Student: What surface does this minibinder cover on its target, a VOC family protein from Micropruina sp.?

Tutor: A patch made mostly of loops and helices, with exposed glycine backbone, phenylalanines and acidic side chains. All structures and binding effects here are computed, and none has been tested experimentally.

Student: The target is: MQLHHVQVIMPTGGDDGARAFWRDAVGLTEVTPPPELAGRPVRWFRAFDSSGAITLEVHVLADEQFVPARMAHPAILVDSVATLETLGERIASAGFELSWAQRTSFAGYQRFHCWDAFGNRVEVMTPTQ

The starting binder is: RNAYRIYAKDKDGNTKRVFAVFSKEKGEYIFYIRDGRRVKPVRVKMPPADKETLKKTAEKLLQ

This is the structural model for those sequences.
């Protein structure tokens, strides 16, 4: 089994906030959803490897009743501590909340937690060789 | 830098967390304001601005 995608929720009118986080800070590419999903209030973001294969897909769906989850979050793997640090600096410099408080509390990994404009929690992590 | 996390006071003097994002396509800021556990977008037509200007704008919106 493999994870195909994760869905994150935003308020109605959240599109620019979702782009500021996923596209501009995290560095994902925004893509157009399939035609059968056209008109749904959703934004799709992808990461690719050097061969062009999809390595991460995030759907950000607008909901008028959105409330951020207390604890539920995706965790994203990156390939090195250097990438983790560069990404963490970029996210924090963009103005998003970010915490290194749990950097080493998961054996075999380094990680940070961050929050988008809406209070959605996201974890980013890398194995420590 | 397209996004700012702002702490601004409402009419009762309580500090609220507001997130401001500039949309180049629309020439406006979107302020994401927490209202209890919900988040409300508020659009303000204005050019790119510094954090102090955005804080003043957020304080007006929280009145």
């Amino acid at each position: 089994m493999q994870l195909h995608h994760v869905q994150v929720i935003m308020p109605t009118g959240g599109d620019d906030g979702a782009r500021a986080f996923w596209r501009d800070a995290v560095g994902l590419t925004e893509v157009t959803p399939p035609p059968e999903l056209a008109g749904r209030p959703v934004r799709w973001f992808r990461a690719f490897d050097s061969s062009g294969a999809i390595t991460l897909e995030v759907h950000v769906l607008a909901d008028e009743q959105f409330v951020p989850a207390r604890m539920a979050h995706p965790a994203i793997l990156v390939d090195s501590v250097a990438t983790l640090e560069t990404l963490g600096e970029r996210i924090a410099s963009a103005g998003f909340e970010l915490s290194w408080a749990q950097r080493t509390s998961f054996a075999g990994y380094q990680r940070f937690h961050c929050w988008d404009a809406f209070g959605n929690r996201v974890e980013v992590m890398t194995p420590t060789q | 830098r397209n996004a700012y996390r702002i702490y601004a006071k409402d009419k009762d003097g309580n500090t609220k967390r507001v997130f401001a994002v500039f949309s180049k396509e629309k020439g406006e800021y979107i302020f994401y304001i927490r209202d209890g556990r919900r988040v409300k977008p508020v659009r303000v037509k204005m050019p790119p601005a510094d954090k102090e200007t955005l804080k003043k704008t957020a304080e007006k919106l929280l009145q």

Each round mutates the best design so far, the parent. What does V21L, in strand 2, do?

Tutor: Computed binding goes down. V21 rests against target D16 and A20, whereas the leucine variant has no reliable placement, leaving the cause unclear.

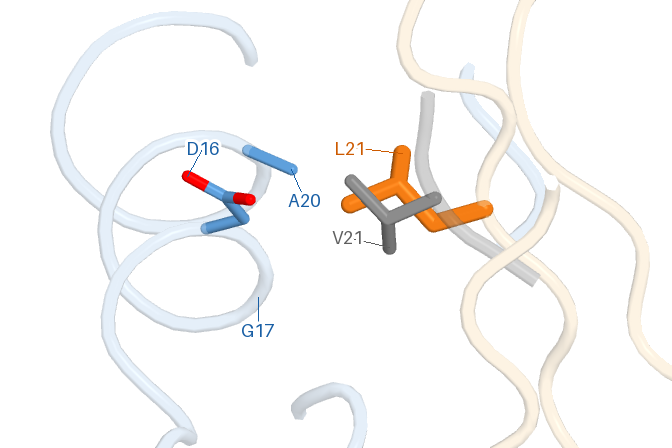
V21L beside target D16, G17 and A20, with the old side chain gray, the new one orange and target residues blue. Dashes in these pictures mark polar contacts in a single prediction; the text follows the consensus of the predictions, so the two can differ.

Student: And R5V, in strand 1?

Tutor: It is predicted to weaken binding. R5 hydrogen-bonds to the target's F96 backbone and lies against E97. Valine's short side chain cannot make that bond, a plausible cause.

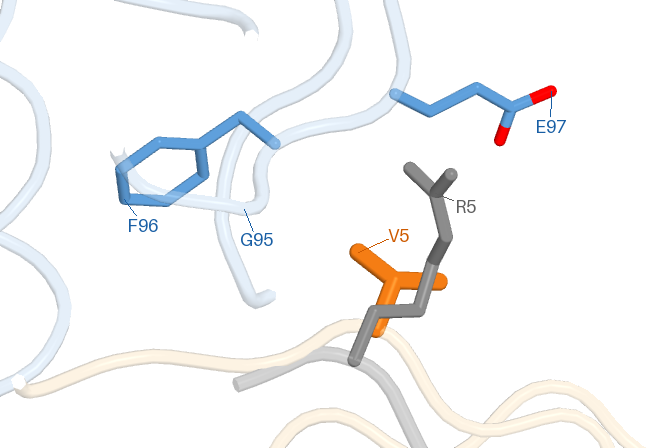
R5V near target G95, F96 and E97.

Student: What about S23R, in strand 2?

Tutor: It comes out behind in the prediction. S23 only grazes target D16. Arginine might seem to suit that acid, but the variant's placement is too uncertain to explain the loss.

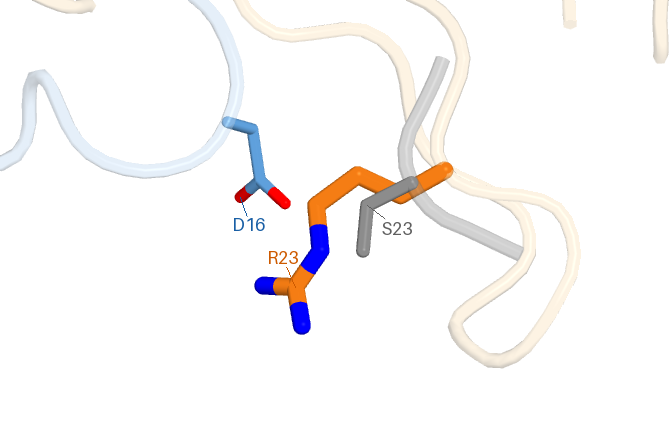
S23R near target D16.

Student: A3R in strand 1, with R34Q in strand 3?

Tutor: Computed binding goes down sharply. A3 skims target A94, G95 and F96, and R34 skims target F118 and G119. Arginine may crowd position 3, though either mutation could be responsible.

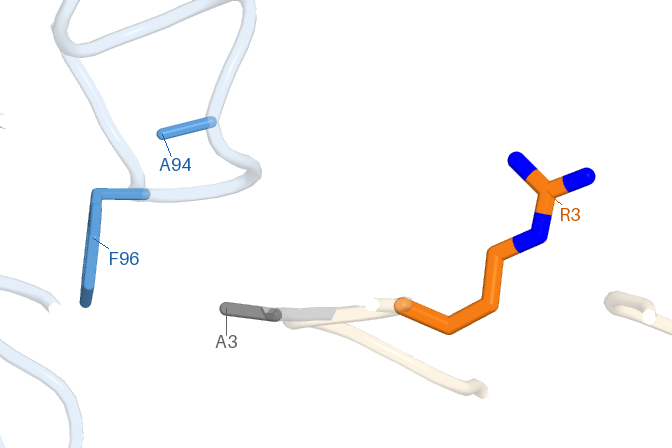
A3R, overlaid on the parent's pose, near target A94 and F96.

Student: How does Y32A, in strand 3, fare?

Tutor: It is a poorer predicted binder. Y32 hydrogen-bonds to the backbone of target G13 and G17 and nestles against G14, G17 and F118. Glycines let a ring approach closely, and alanine presumably leaves that space empty.

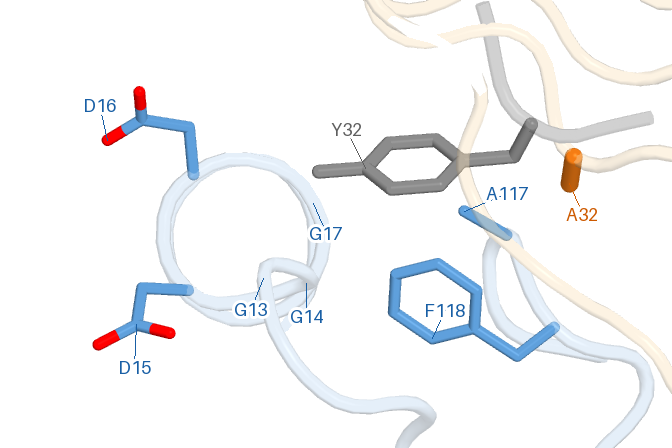
Y32A with target G13, G14, G17 and F118.

Student: R34M together with R38W, in strand 4?

Tutor: The pair is predicted to be strongly deleterious. Hydrophobic residues replace two arginines, including R38, which leans on target Q65. Losing positive charge near an acidic surface may hurt, but the effects cannot be separated.

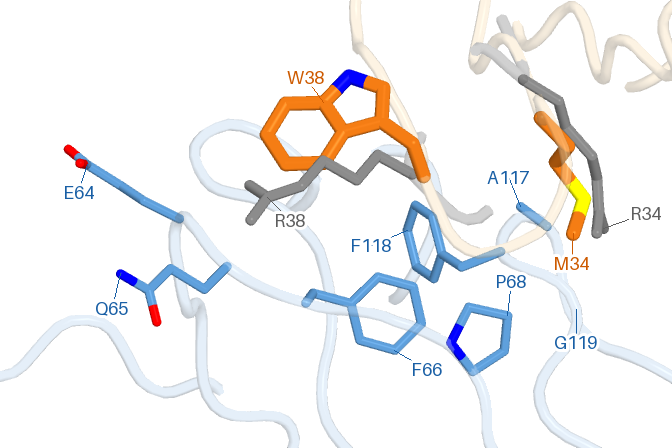
R38W and R34M near target Q65, F66, F118 and G119.

Student: R1W at the N-terminus, with I30R in strand 3?

Tutor: That falls far behind in the prediction. In the parent, R1 hydrogen-bonds to the target's S93 backbone and I30 sits against target D16. The variant finds no dependable pose, and either change could be why.

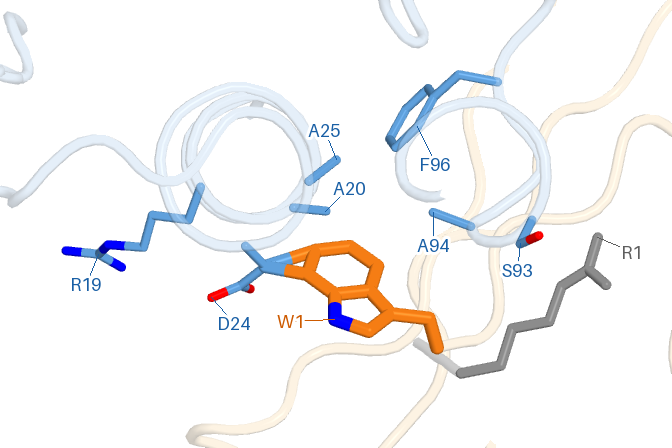
R1W near target S93, A94 and F96.

Student: What does Y32D do?

Tutor: It is predicted to weaken binding greatly. Aspartate removes the ring that covers the target's glycines and probably adds repulsion from target D16.

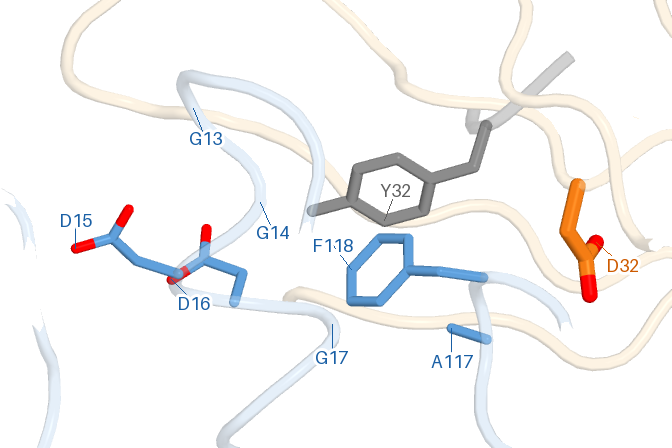
Y32D with target G13, D16, G17 and F118.

Student: And K26Y, in a loop?

Tutor: It is predicted to be neutral, so the parent stays. K26's salt bridge to target D16 goes, and tyrosine makes no lasting contact. Binder E25 also stops sitting close to that acid, so reduced repulsion may offset the loss.

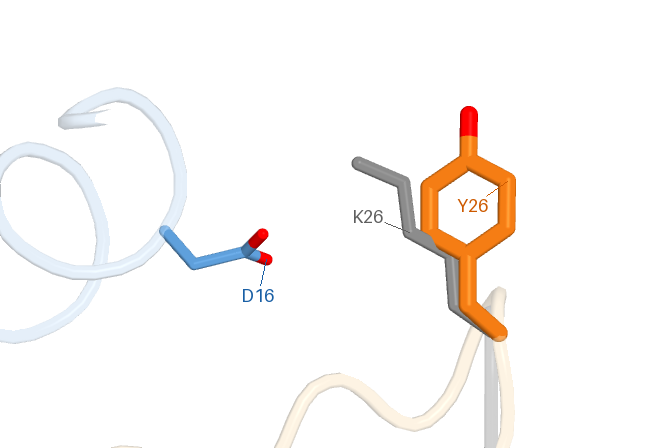
K26Y near target D16.

Student: What about I30H?

Tutor: Computed binding goes down. Histidine's flat, polar ring may fit against target D16 less well than isoleucine, although its own contacts are uncertain.

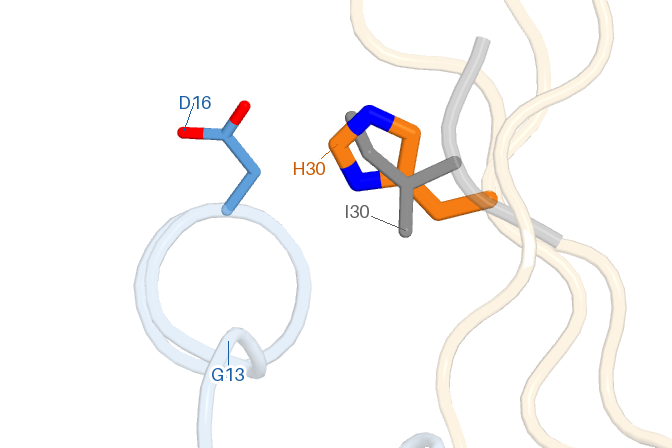
I30H near target G13 and D16.

Student: And V21I?

Tutor: Computed binding hardly moves, and the mutation is not kept. Isoleucine touches target A20 but no longer D16. Binder A3 gains a backbone hydrogen bond with target A94 while R5 loses its bond to target F96, perhaps an even trade.

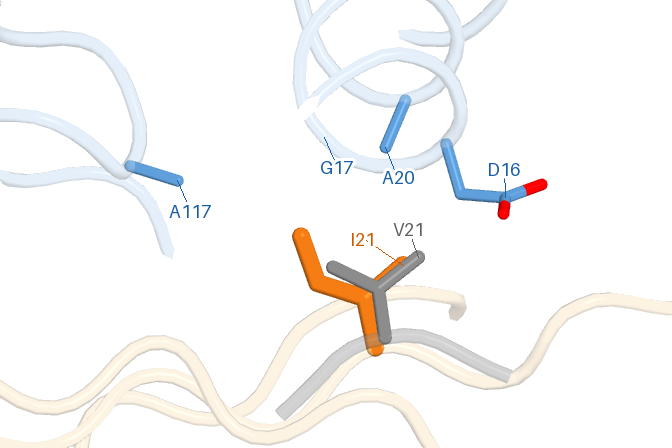
V21I with target D16, G17, A20 and A117.

Student: Y7E in strand 1, combined with V21L?

Tutor: Computed binding goes up, and this becomes the parent. L21 keeps valine's contacts with target D16 and A20. Binder Y32 now also reaches target A117, binder R43 forms a salt bridge with target D16, and binder E25 is no longer near that acid.

Since V21L alone is a poorer predicted binder, Y7E makes the difference when leucine is present. Neither Y7 nor E7 steadily touches the target, so the effect is presumably indirect.

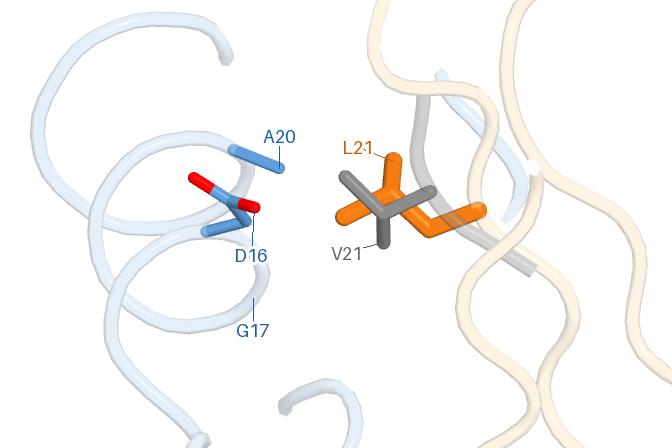
V21L beside target D16, G17 and A20.

Student: From that parent, what do R5F and L21Y do?

Tutor: They give a much poorer predicted binder. Phenylalanine cannot reproduce R5's hydrogen bonds to the backbone of target G95 and F96, and tyrosine may be too bulky against target D16 and A20. Either could dominate.

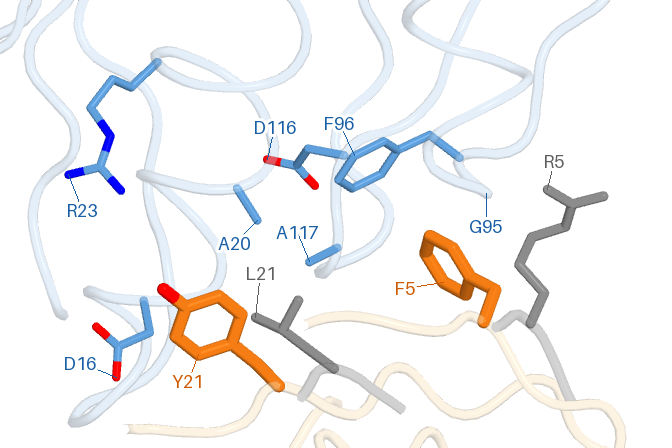
R5F and L21Y near target D16, A20, G95 and F96.

Student: R38Q and R43K, both in strand 4?

Tutor: They are predicted to be neutral and are not carried forward. In this parent R38 hydrogen-bonds to the target's E64 backbone, while Q38 merely brushes target F66 and V67. K43 drops the salt bridge to target D16. Both arginine contacts therefore seem dispensable.

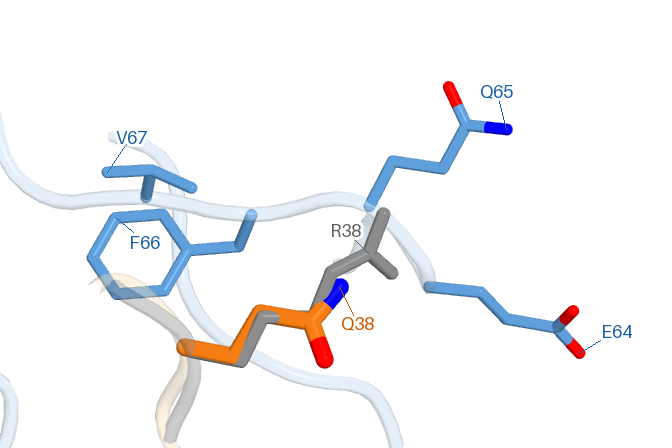
R38Q near target E64, Q65, F66 and V67.

Student: How about L21H with R43Y?

Tutor: Computed binding goes down steeply. The pair replaces both the leucine against target D16 and A20 and the arginine paired with D16. The previous round tolerates losing that bridge, which casts suspicion on histidine, but tyrosine could do its own harm.

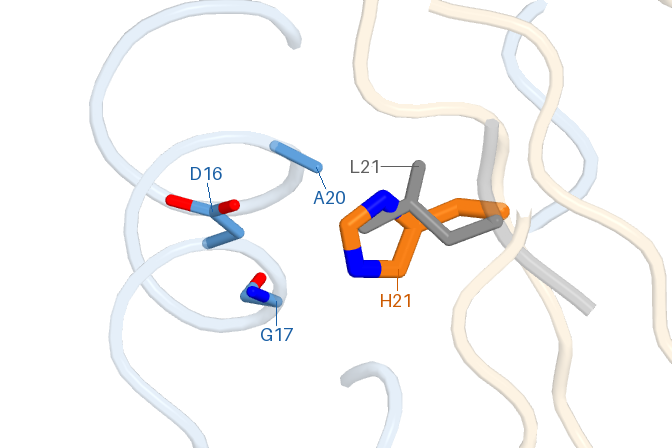
L21H beside target D16, G17 and A20.

Student: And I30N with R38S?

Tutor: They come out level in the prediction, leaving the parent unchanged. N30 hydrogen-bonds to target D16 instead of packing against it, and S38 gives up the bond to target E64, just skimming F66. Binder P41 gains contact with target P11, while Y32 loses target G14 and R43 loses its salt bridge. These changes may balance.

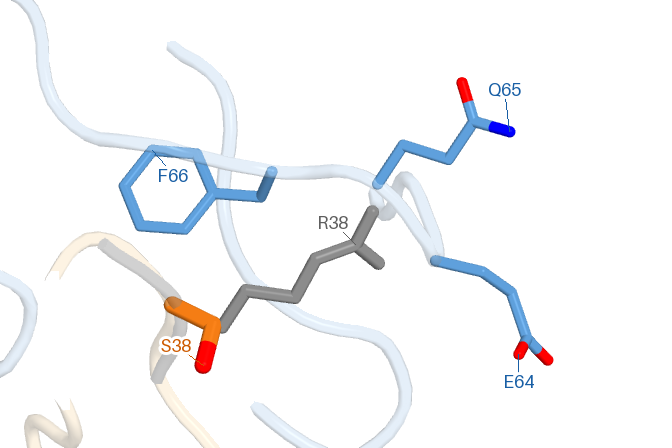
R38S near target E64, Q65 and F66.

Student: L21N with Y32M?

Tutor: Together they are predicted to be highly deleterious. Asparagine puts a polar group where leucine meets target A20, and methionine lacks the ring and hydroxyl that tyrosine offers the target's glycines. Both may contribute.

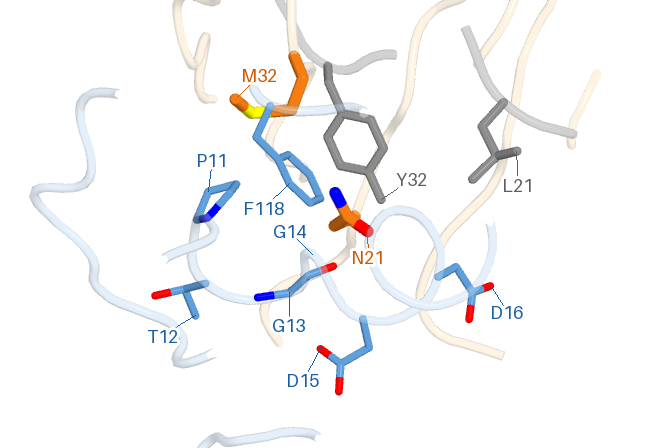
Y32M and L21N near target G13, G14, D16 and F118.

Student: What does V44A, in strand 4, do?

Tutor: It is predicted to strengthen binding and is kept. Neither valine nor alanine makes a lasting contact with the target, so the contacts do not explain the gain.

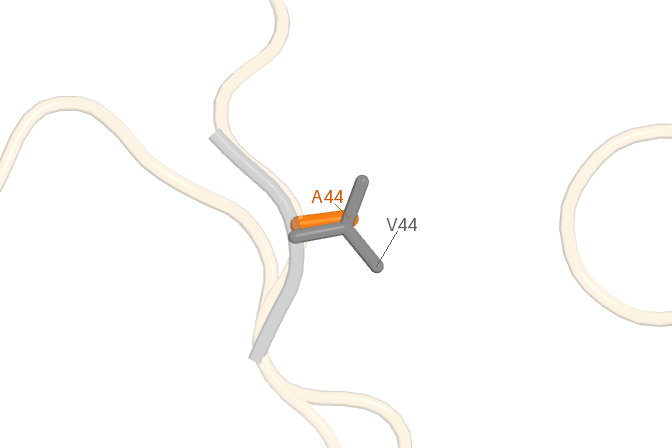
V44A, with no target residue close enough to draw.

Student: Which design is best overall?

Tutor: The one carrying Y7E, V21L and V44A, a far better predicted binder than the start, with a confidently modeled interface: RNAYRIEAKDKDGNTKRVFALFSKEKGEYIFYIRDGRRVKPVRAKMPPADKETLKKTAEKLLQ

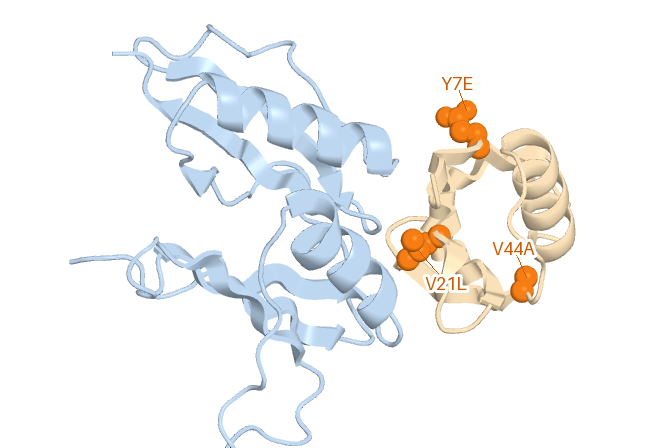
The final complex, with the target pale blue, the binder pale orange and side chains that differ from the start as orange spheres.

Student: So what does this target want from a binder?

Tutor: The predictions favor tyrosine at binder position 32, bonded to the backbone of target G13 and G17 and packed against A117 and F118. They favor arginine at 5, beside target E97, and a modest aliphatic residue at 21, against target A20, with leucine coming out ahead only alongside E7. Isoleucine at 30 suits target D16, and asparagine is tolerated there together with R38S.

Binder F19 covers target F96 and A117, and binder V39 covers target P11, F66 and F118, though no round varies either. Binder K26 and R43 pair with target D16, but each bridge can be lost with little predicted cost. Positions without steady contacts, such as 7 and 44, also matter.

The predictions argue against replacing Y32, especially with an acid, and against valine at 5, arginine at 23 or histidine at 30. Aromatic or polar residues at 21 also look unfavorable, though that evidence comes only from paired mutations.